# Mutating a nanobody against a DNA ligase BRCT domain

The target was the BRCT domain of DNA ligase from Rhodococcus jostii.

Target sequence: SIPRNLEGLSIVVTGSLETFSRDQAKEAILIRGGKAAGSVSKKTAFVVVGESPGSKHDKAVELGVPVLDEDGFRRLLEGGPDAVAESGV

Starting nanobody, numbered sequentially along the chain: EVQLVESGGGVVQPGGSLRLSCAASGFVFRVFIMYWYRQAAGIERELIASITFGGRAKYVDSVKGRFTISRDNSENTMYLQMNSLRAEDTGLYYCAKHKLYIYSSSGYHGSSEPVWGQGTLVTVSS

A model of the two together, with the target as the first chain:
Amino acid sequence: SIPRNLEGLSIVVTGSLETFSRDQAKEAILIRGGKAAGSVSKKTAFVVVGESPGSKHDKAVELGVPVLDEDGFRRLLEGGPDAVAESGV
Amino acid sequence: EVQLVESGGGVVQPGGSLRLSCAASGFVFRVFIMYWYRQAAGIERELIASITFGGRAKYVDSVKGRFTISRDNSENTMYLQMNSLRAEDTGLYYCAKHKLYIYSSSGYHGSSEPVWGQGTLVTVSS
């Protein structure tokens, strides 16, 4: 079974990923308890950015929503939010 | 609107304890790394502790073993338990988060510009 390490998190995927189709990325989020959202808001937990990401990437930067590339997305899927965390000390 | 509200400061004697709280709103608290900073008179604001989403904490040497950072993600609240307080711990204590951050294959690449609360005053005096 797959751990629900994204429970309750809203995640937006934008642009083209190398190893995930749009549907595969959505499914990977959903089976882990997450929500694959179509638009970015202050309630969005992460925005995953592939090639040519367009306005959703810009919105994430504007709103201060954490942005991940595809490698970051893989880490997120495997280990949850803590796998992409950084400590400043 | 992002809000960070610190509380729990006060006047204590050396060797005493205080517990600070930071109430957060306006963002998805449980996916942000949270920070405590402090500022003594005449000195630049300094980072003293951080805590990841899952509770992994780091500290500067001057507070290790005396201070404990923690968080309650269900209550959108971060804490700093301060034990064995010393006169040098006197200052204004701020909770913070980064304004923007980005993770990539080459590591964490975010804005280091903090978003601050108003601070809570801790005075350690005999």

All structures and binding effects described here were predicted rather than measured, and may be mistaken.

## 1. p.Arg56Pro and p.Ile102Leu

In the starting binder, which served as the first reference, CDR2 Arg56 formed a salt bridge with target Asp82, and CDR3 Ile102 lay against target Val67. With p.Arg56Pro and p.Ile102Leu, the design ranked worse. No reliable binding pose emerged. Losing the charge pair was a plausible cause, although the mutations were not tested separately.

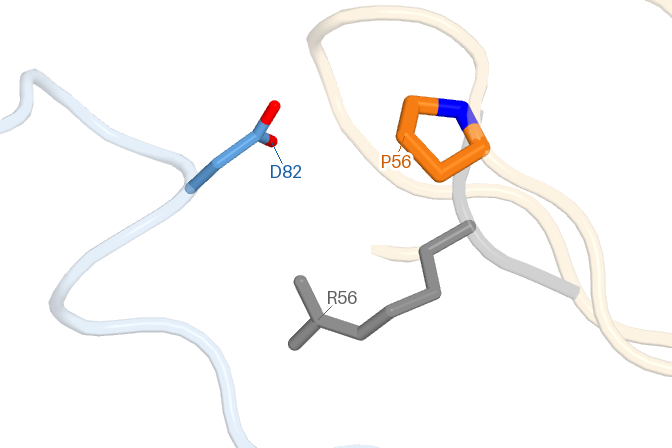
Binder p.Arg56Pro beside target Asp82, with the old side chain gray, the new one orange and the target blue. In every panel, a dashed line is a polar contact in that particular model; the description keeps to bonds found in a majority of the models.

## 2. p.Tyr103Gly

The mutation p.Tyr103Gly removed a CDR3 side chain that touched target Leu68, Gly72, Arg75 and Val84 and hydrogen-bonded to Arg75. The residue's backbone paired with that of target Val67 and Asp69. This design was expected to be a weaker binder, and its placement was uncertain. Glycine probably left the surface uncovered and loosened the paired backbone.

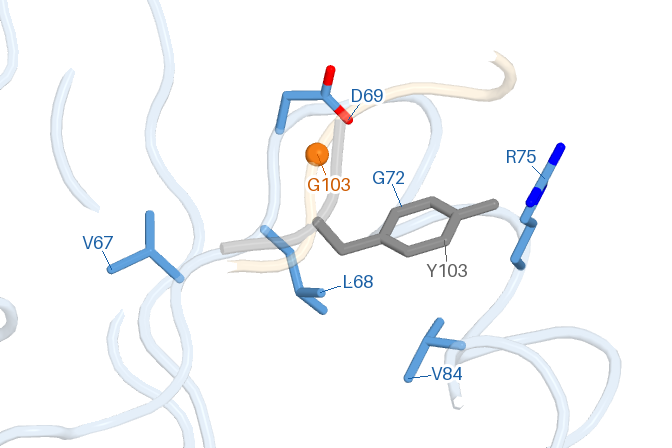
Binder p.Tyr103Gly among target Val67, Leu68, Asp69, Gly72, Arg75 and Val84.

## 3. p.Phe27Leu and p.Tyr103Phe

Here p.Phe27Leu changed a CDR1 residue with no lasting target contact, while p.Tyr103Phe took the hydroxyl from the ring beside target Arg75. The design ranked far worse and gave no dependable complex. The hydroxyl may have mattered, but binder Phe27 could equally have been supporting the shape of CDR1.

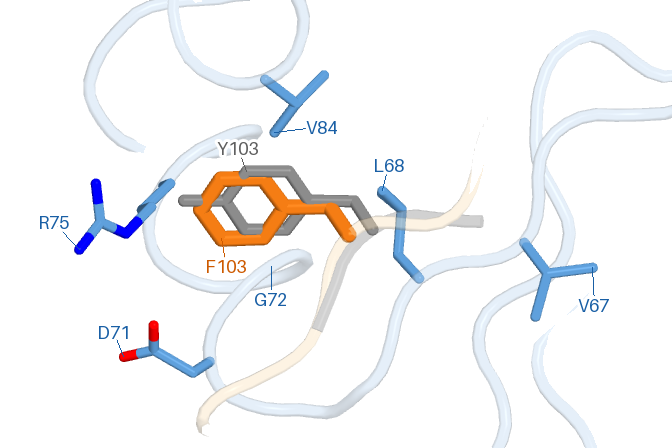
Binder p.Tyr103Phe near target Leu68, Gly72, Arg75 and Val84.

## 4. p.Val28Pro, p.Arg30Glu and p.Ser105Gly

Binder Val28 touched target Lys43, while binder Arg30 bonded to the backbone of target Glu7 and Gly8 and leaned on Leu9. Binder Ser105 met target Asp69 and Asp71. After p.Val28Pro, p.Arg30Glu and p.Ser105Gly, the modelled interface deteriorated sharply, leaving no trustworthy pose. Glutamate cannot donate hydrogen bonds as arginine does and may have been repelled by target Glu7. Proline and glycine could also have disturbed their loops.

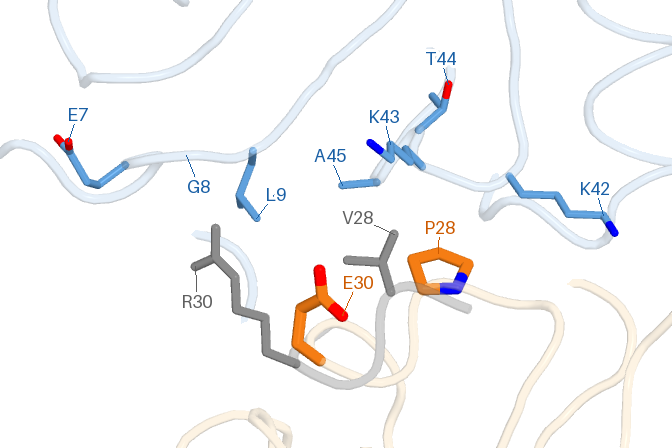
Binder p.Val28Pro and p.Arg30Glu with target Glu7 to Leu9 and Lys42 to Ala45.

## 5. p.Val31Trp and p.Lys58Trp

Binder Val31 sat against target Leu9, Ala45 and Phe46, and binder Lys58 lay along target Ser87 and Val89. Introducing p.Val31Trp and p.Lys58Trp gave what was expected to be a much weaker binder. It could not be placed reliably. Tryptophan may have been too bulky for the hydrophobic patch facing binder position 31, though either mutation could have been responsible.

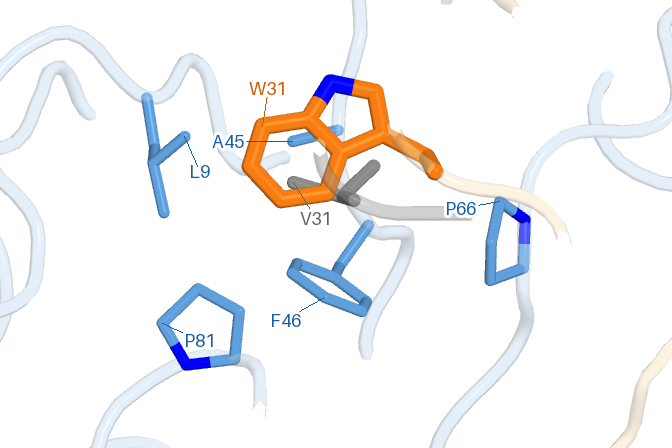
Binder p.Val31Trp with target Leu9, Ala45, Phe46, Pro66 and Pro81.

## 6. p.Val31Leu and p.Tyr103Thr

With p.Val31Leu, a longer side chain faced the same patch, and p.Tyr103Thr replaced the ring that reached target Arg75 and Val84. This design ranked far worse, with no settled pose. Threonine probably covered too little surface, and leucine may have fitted poorly in valine's place.

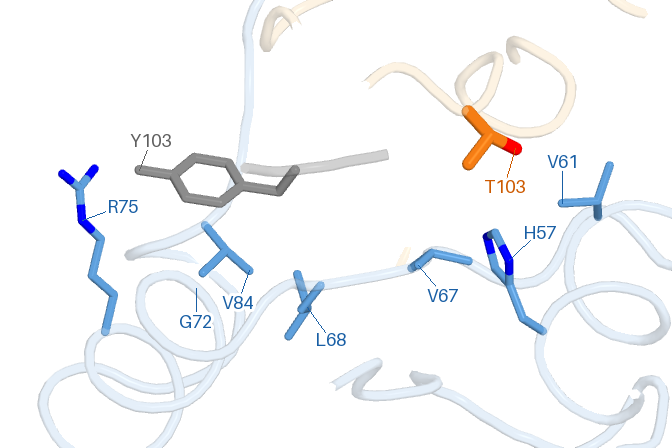
Binder p.Tyr103Thr, laid onto the reference pose, near target Val67, Leu68, Gly72, Arg75 and Val84.

## 7. p.Lys58Gln, p.Tyr103Trp and p.Ser105Asn

This design combined p.Lys58Gln, beside target Ser87 and Val89, with p.Tyr103Trp and p.Ser105Asn, both at residues whose backbones bonded to target Asp69. It ranked about level with the reference and was not kept.

Binder Gln58 touched target Val89 and bonded to its backbone, and binder Asn105 preserved serine's contacts. Binder Trp103 retained the backbone pairing and covered target Asp71, Gly72, Arg75 and Val84 without bonding to Arg75. This suggested that the tyrosine hydroxyl was dispensable when a large ring remained.

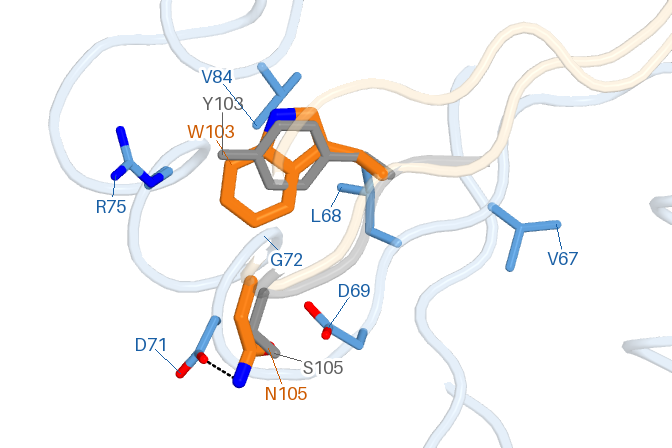
Binder p.Tyr103Trp and p.Ser105Asn with target Val67, Asp69, Asp71, Arg75 and Val84.

## 8. p.Phe53Tyr, p.Tyr101Gln and p.Ser104Thr

Binder Phe53 contacted target Pro81, Asp82 and Ala85, binder Tyr101 met target Pro66 and Val67, and binder Ser104 grazed target Asp69. With p.Phe53Tyr, p.Tyr101Gln and p.Ser104Thr, the modelled interface improved, and this design became the reference.

Binder Thr104 now rested against target Asp69, while binder Tyr53 let go of target Ala85. Binder Gln101 kept tyrosine's contacts, including the backbone pairing with target Val67. Elsewhere, binder Glu1 gained a salt bridge to target Lys42, and binder Tyr103 exchanged target Gly72 and Arg75 for Ala85. Threonine's extra methyl may have helped, but its share was not isolated.

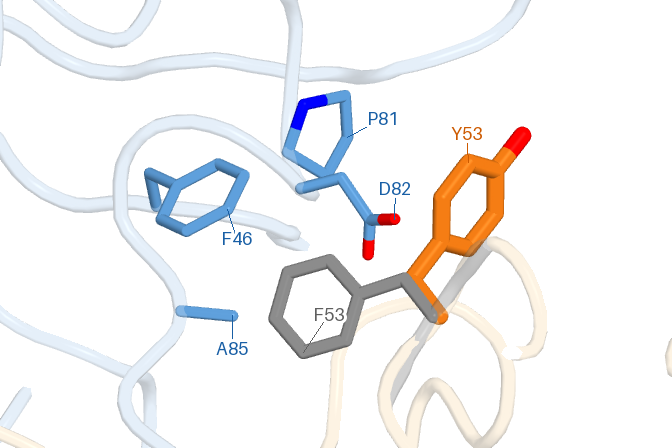
Binder p.Phe53Tyr with target Phe46, Pro81, Asp82 and Ala85.

## 9. p.Val28Thr and p.Val31Ile

In CDR1, p.Val28Thr put a hydroxyl beside target Lys43, and p.Val31Ile enlarged the residue touching target Leu9, Ala45, Phe46 and Pro81. The result was expected to be a much weaker binder, and its pose was unresolved. Tryptophan, leucine and isoleucine at binder position 31 had all accompanied large setbacks, suggesting a tight space, although none was tried alone.

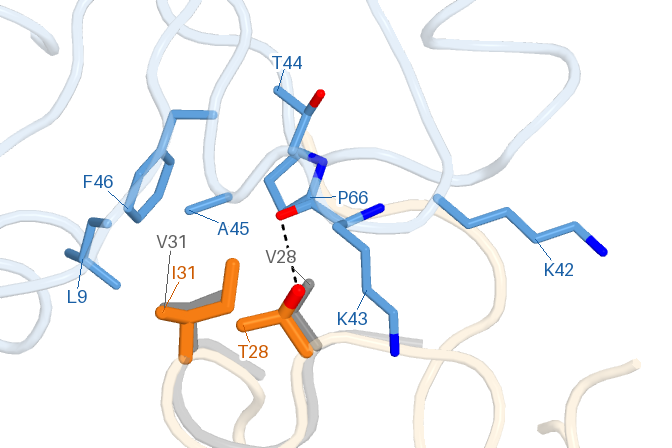
Binder p.Val31Ile and p.Val28Thr with target Leu9, Lys43, Ala45 and Phe46.

## 10. p.Arg30Ser, p.Ser50Val and p.Thr104Lys

Binder Arg30 reached target Glu7, Gly8 and Leu9, binder Ser50 had no stable partner in this reference, and binder Thr104 touched target Asp69. The combination of p.Arg30Ser, p.Ser50Val and p.Thr104Lys ranked worse. Neither Ser30 nor Val50 of the binder held the target, and its Lys104 only brushed target Asp69 despite their opposite charges. The loss of arginine's reach and threonine's fit was a likely explanation.

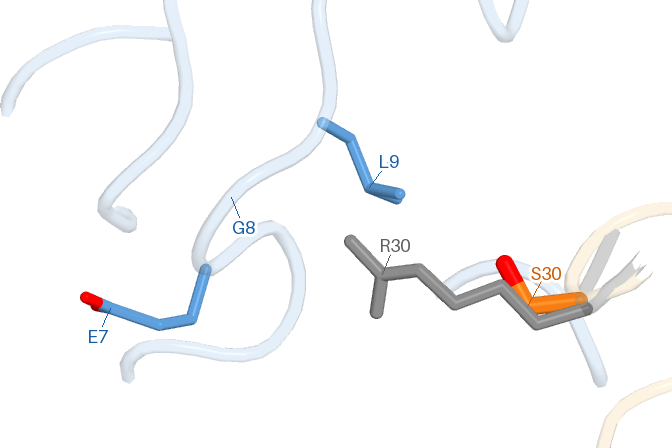
Binder p.Arg30Ser with target Glu7, Gly8 and Leu9.

## 11. p.Leu100Val and p.Thr104Ser

In CDR3, p.Leu100Val shortened the side chain against target Val61 and Gly64, and p.Thr104Ser trimmed the one against target Asp69. The modelled interface deteriorated. Binder Val100 and Ser104 made only glancing contact with target Val61 and Asp69, respectively, so both were probably too small to sit snugly.

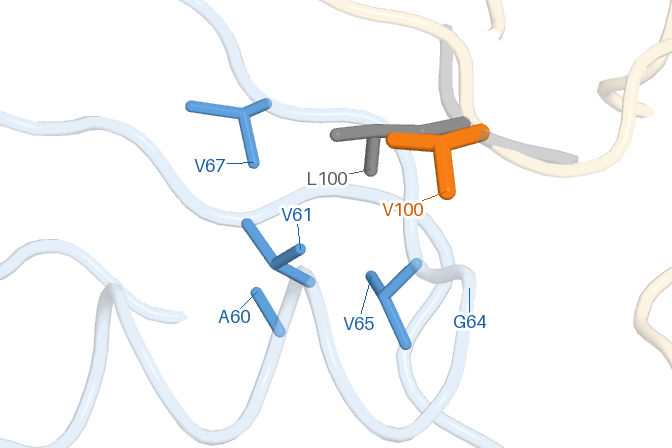
Binder p.Leu100Val with target Ala60, Val61, Gly64, Val65 and Val67.

## 12. p.Lys99Tyr

The single mutation p.Lys99Tyr replaced a CDR3 lysine that scarcely reached target Gly64. Predicted binding was essentially unchanged, and the reference stayed. Binder Tyr99 lay on target Gly64 and bonded to the backbone of Glu62, while binder Val28 gained target Ala45. These added contacts brought no evident benefit.

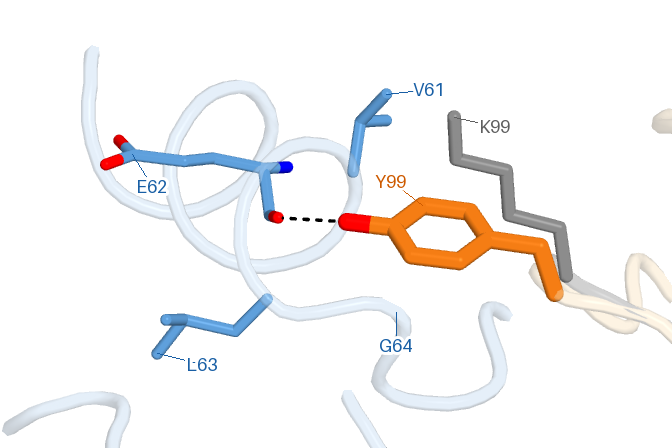
Binder p.Lys99Tyr with target Val61, Glu62, Leu63 and Gly64.

## 13. p.Tyr59Arg, p.Gln101Tyr and p.Tyr108Trp

Here p.Tyr59Arg changed a CDR2 residue without a regular target partner, p.Gln101Tyr restored the ring by target Pro66 and Val67, and p.Tyr108Trp enlarged a CDR3 residue that skimmed target Glu86. The design ranked about the same and was set aside.

Binder Arg59 stayed unengaged, and Tyr101 matched glutamine's contacts. Binder Trp108 covered target Val84, Ala85 and Glu86 and bonded to the Ala85 backbone. Binder Tyr35 and His98 gained hydrogen bonds to target Glu86, while binder Tyr103 lost target Ala85. The contacts did not explain the unchanged ranking.

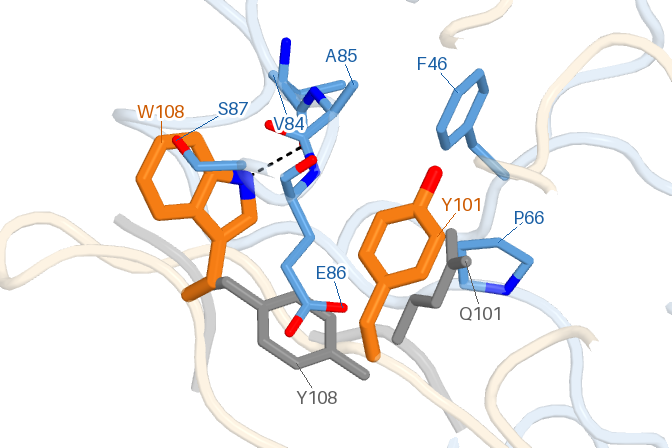
Binder p.Gln101Tyr and p.Tyr108Trp with target Pro66, Val84, Ala85 and Glu86.

## 14. p.Ile33Asp

Binder Ile33, in CDR1, rested on target Ala85. The mutation p.Ile33Asp alone made the design rank far worse, and no convincing pose remained. Aspartate probably sacrificed a nonpolar contact while bringing negative charge close to target Glu86.

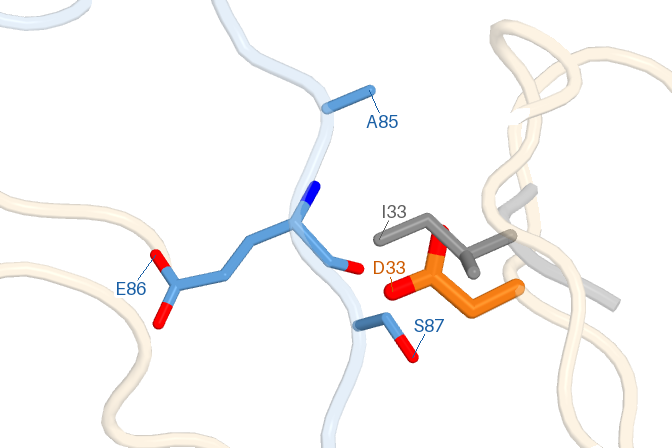
Binder p.Ile33Asp with target Ala85, Glu86 and Ser87.

## 15. p.Gly54Asn and p.Leu100Lys

The backbone of binder Gly54 bonded to target Asp82, and binder Leu100 covered target Val61 and Gly64. A much weaker binder was expected after p.Gly54Asn and p.Leu100Lys, and the complex could not be modelled with confidence. Asparagine may have crowded the CDR2 turn, or lysine's charge may have suited the nonpolar surface poorly.

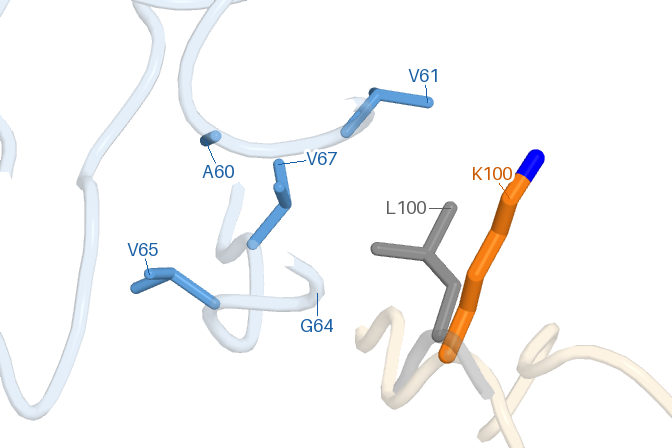
Binder p.Leu100Lys with target Ala60, Val61, Gly64, Val65 and Val67.

## 16. p.Tyr108Phe

The mutation p.Tyr108Phe removed only the hydroxyl from the ring lightly touching target Glu86. The modelled interface improved greatly, making this design the reference.

Binder Phe108 settled against target Ala85 and Glu86. Binder Tyr103 regained target Gly72 and its hydrogen bond to Arg75 but left Leu68 and Ala85. Binder Val28 gained target Ala45, and binder Glu1 lost its salt bridge. Lacking tyrosine's hydroxyl and tryptophan's bulk, the ring may have seated more easily and let CDR3 adjust.

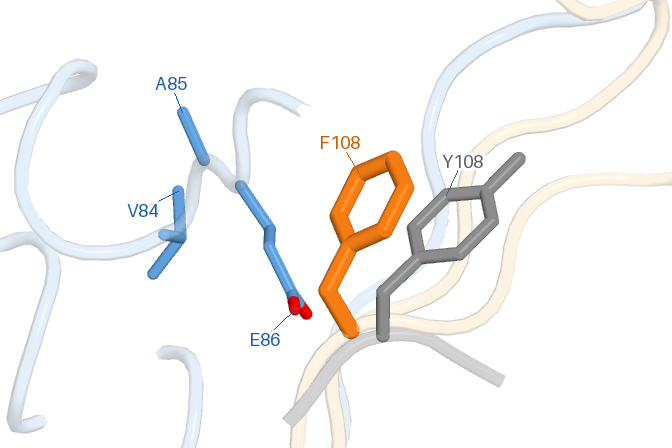
Binder p.Tyr108Phe with target Val84, Ala85 and Glu86.

## 17. p.Ile33Val and p.Lys99Tyr

Binder Ile33 now touched target Ala85 and Glu86, while binder Lys99 still grazed target Gly64. Carrying p.Ile33Val and p.Lys99Tyr, the design was expected to be a stronger binder and became the reference.

Binder Val33 touched isoleucine's partners only faintly, and binder Tyr99 again engaged target Gly64 and the Glu62 backbone. In CDR2, Thr52 gained target Glu86, and binder Arg56 added hydrogen bonds with target Ala85 and Ser87. The smaller valine may have let this target segment approach CDR2. However, p.Lys99Tyr had been tested alone only in an earlier reference, so neither mutation earned sole credit.

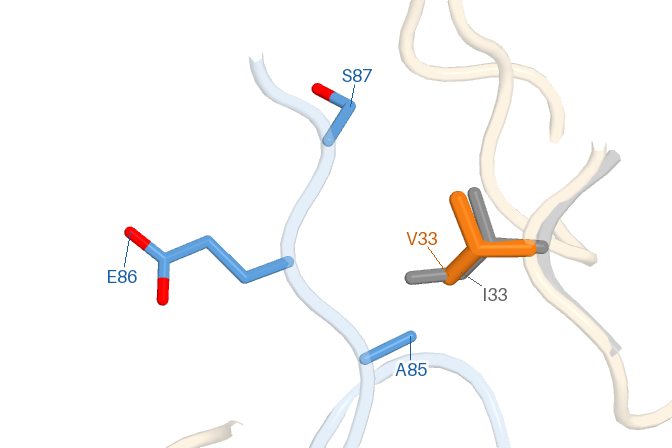
Binder p.Ile33Val with target Ala85, Glu86 and Ser87.

## The final design and what the target wanted

Design 17 was the best overall and ranked far better than the start. It carried p.Ile33Val, p.Phe53Tyr, p.Lys99Tyr, p.Tyr101Gln, p.Ser104Thr and p.Tyr108Phe, and its interface was predicted with confidence.

Final sequence: EVQLVESGGGVVQPGGSLRLSCAASGFVFRVFVMYWYRQAAGIERELIASITYGGRAKYVDSVKGRFTISRDNSENTMYLQMNSLRAEDTGLYYCAKHYLQIYTSSGFHGSSEPVWGQGTLVTVSS

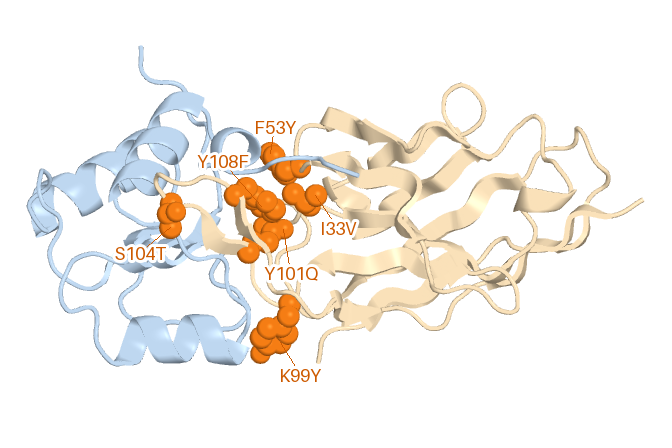
The final complex, with the target pale blue, the binder pale orange and side chains that differ from the start as orange spheres.

The predictions favored a CDR3 whose backbone at positions 101, 103 and 105 bonded along target Val67 and Asp69. Binder position 101 accepted glutamine or tyrosine, whereas 103 fared best with tyrosine or tryptophan over target Arg75 and Val84. The better designs had binder Leu100 against target Val61 and binder Thr104 against target Asp69. The clearest single gain came from binder Phe108 on target Ala85 and Glu86.

In CDR1, the predictions favored a long hydrogen-bond donor, Arg30, at the backbone of target Glu7, a compact Val31 against the target's Leu9, Ala45 and Phe46, and valine or isoleucine at binder position 33. In CDR2, they favored keeping Thr52, the backbone of Tyr53 and Gly54, and the positive Arg56 around target Asp82.

The clearest things to avoid in the binder were aspartate at 33 and glycine at 103. Combined mutations also argued, less directly, against enlarging Val31, replacing Arg30 or Arg56, and shortening or charging Leu100. Extra contacts alone did not guarantee stronger predicted binding.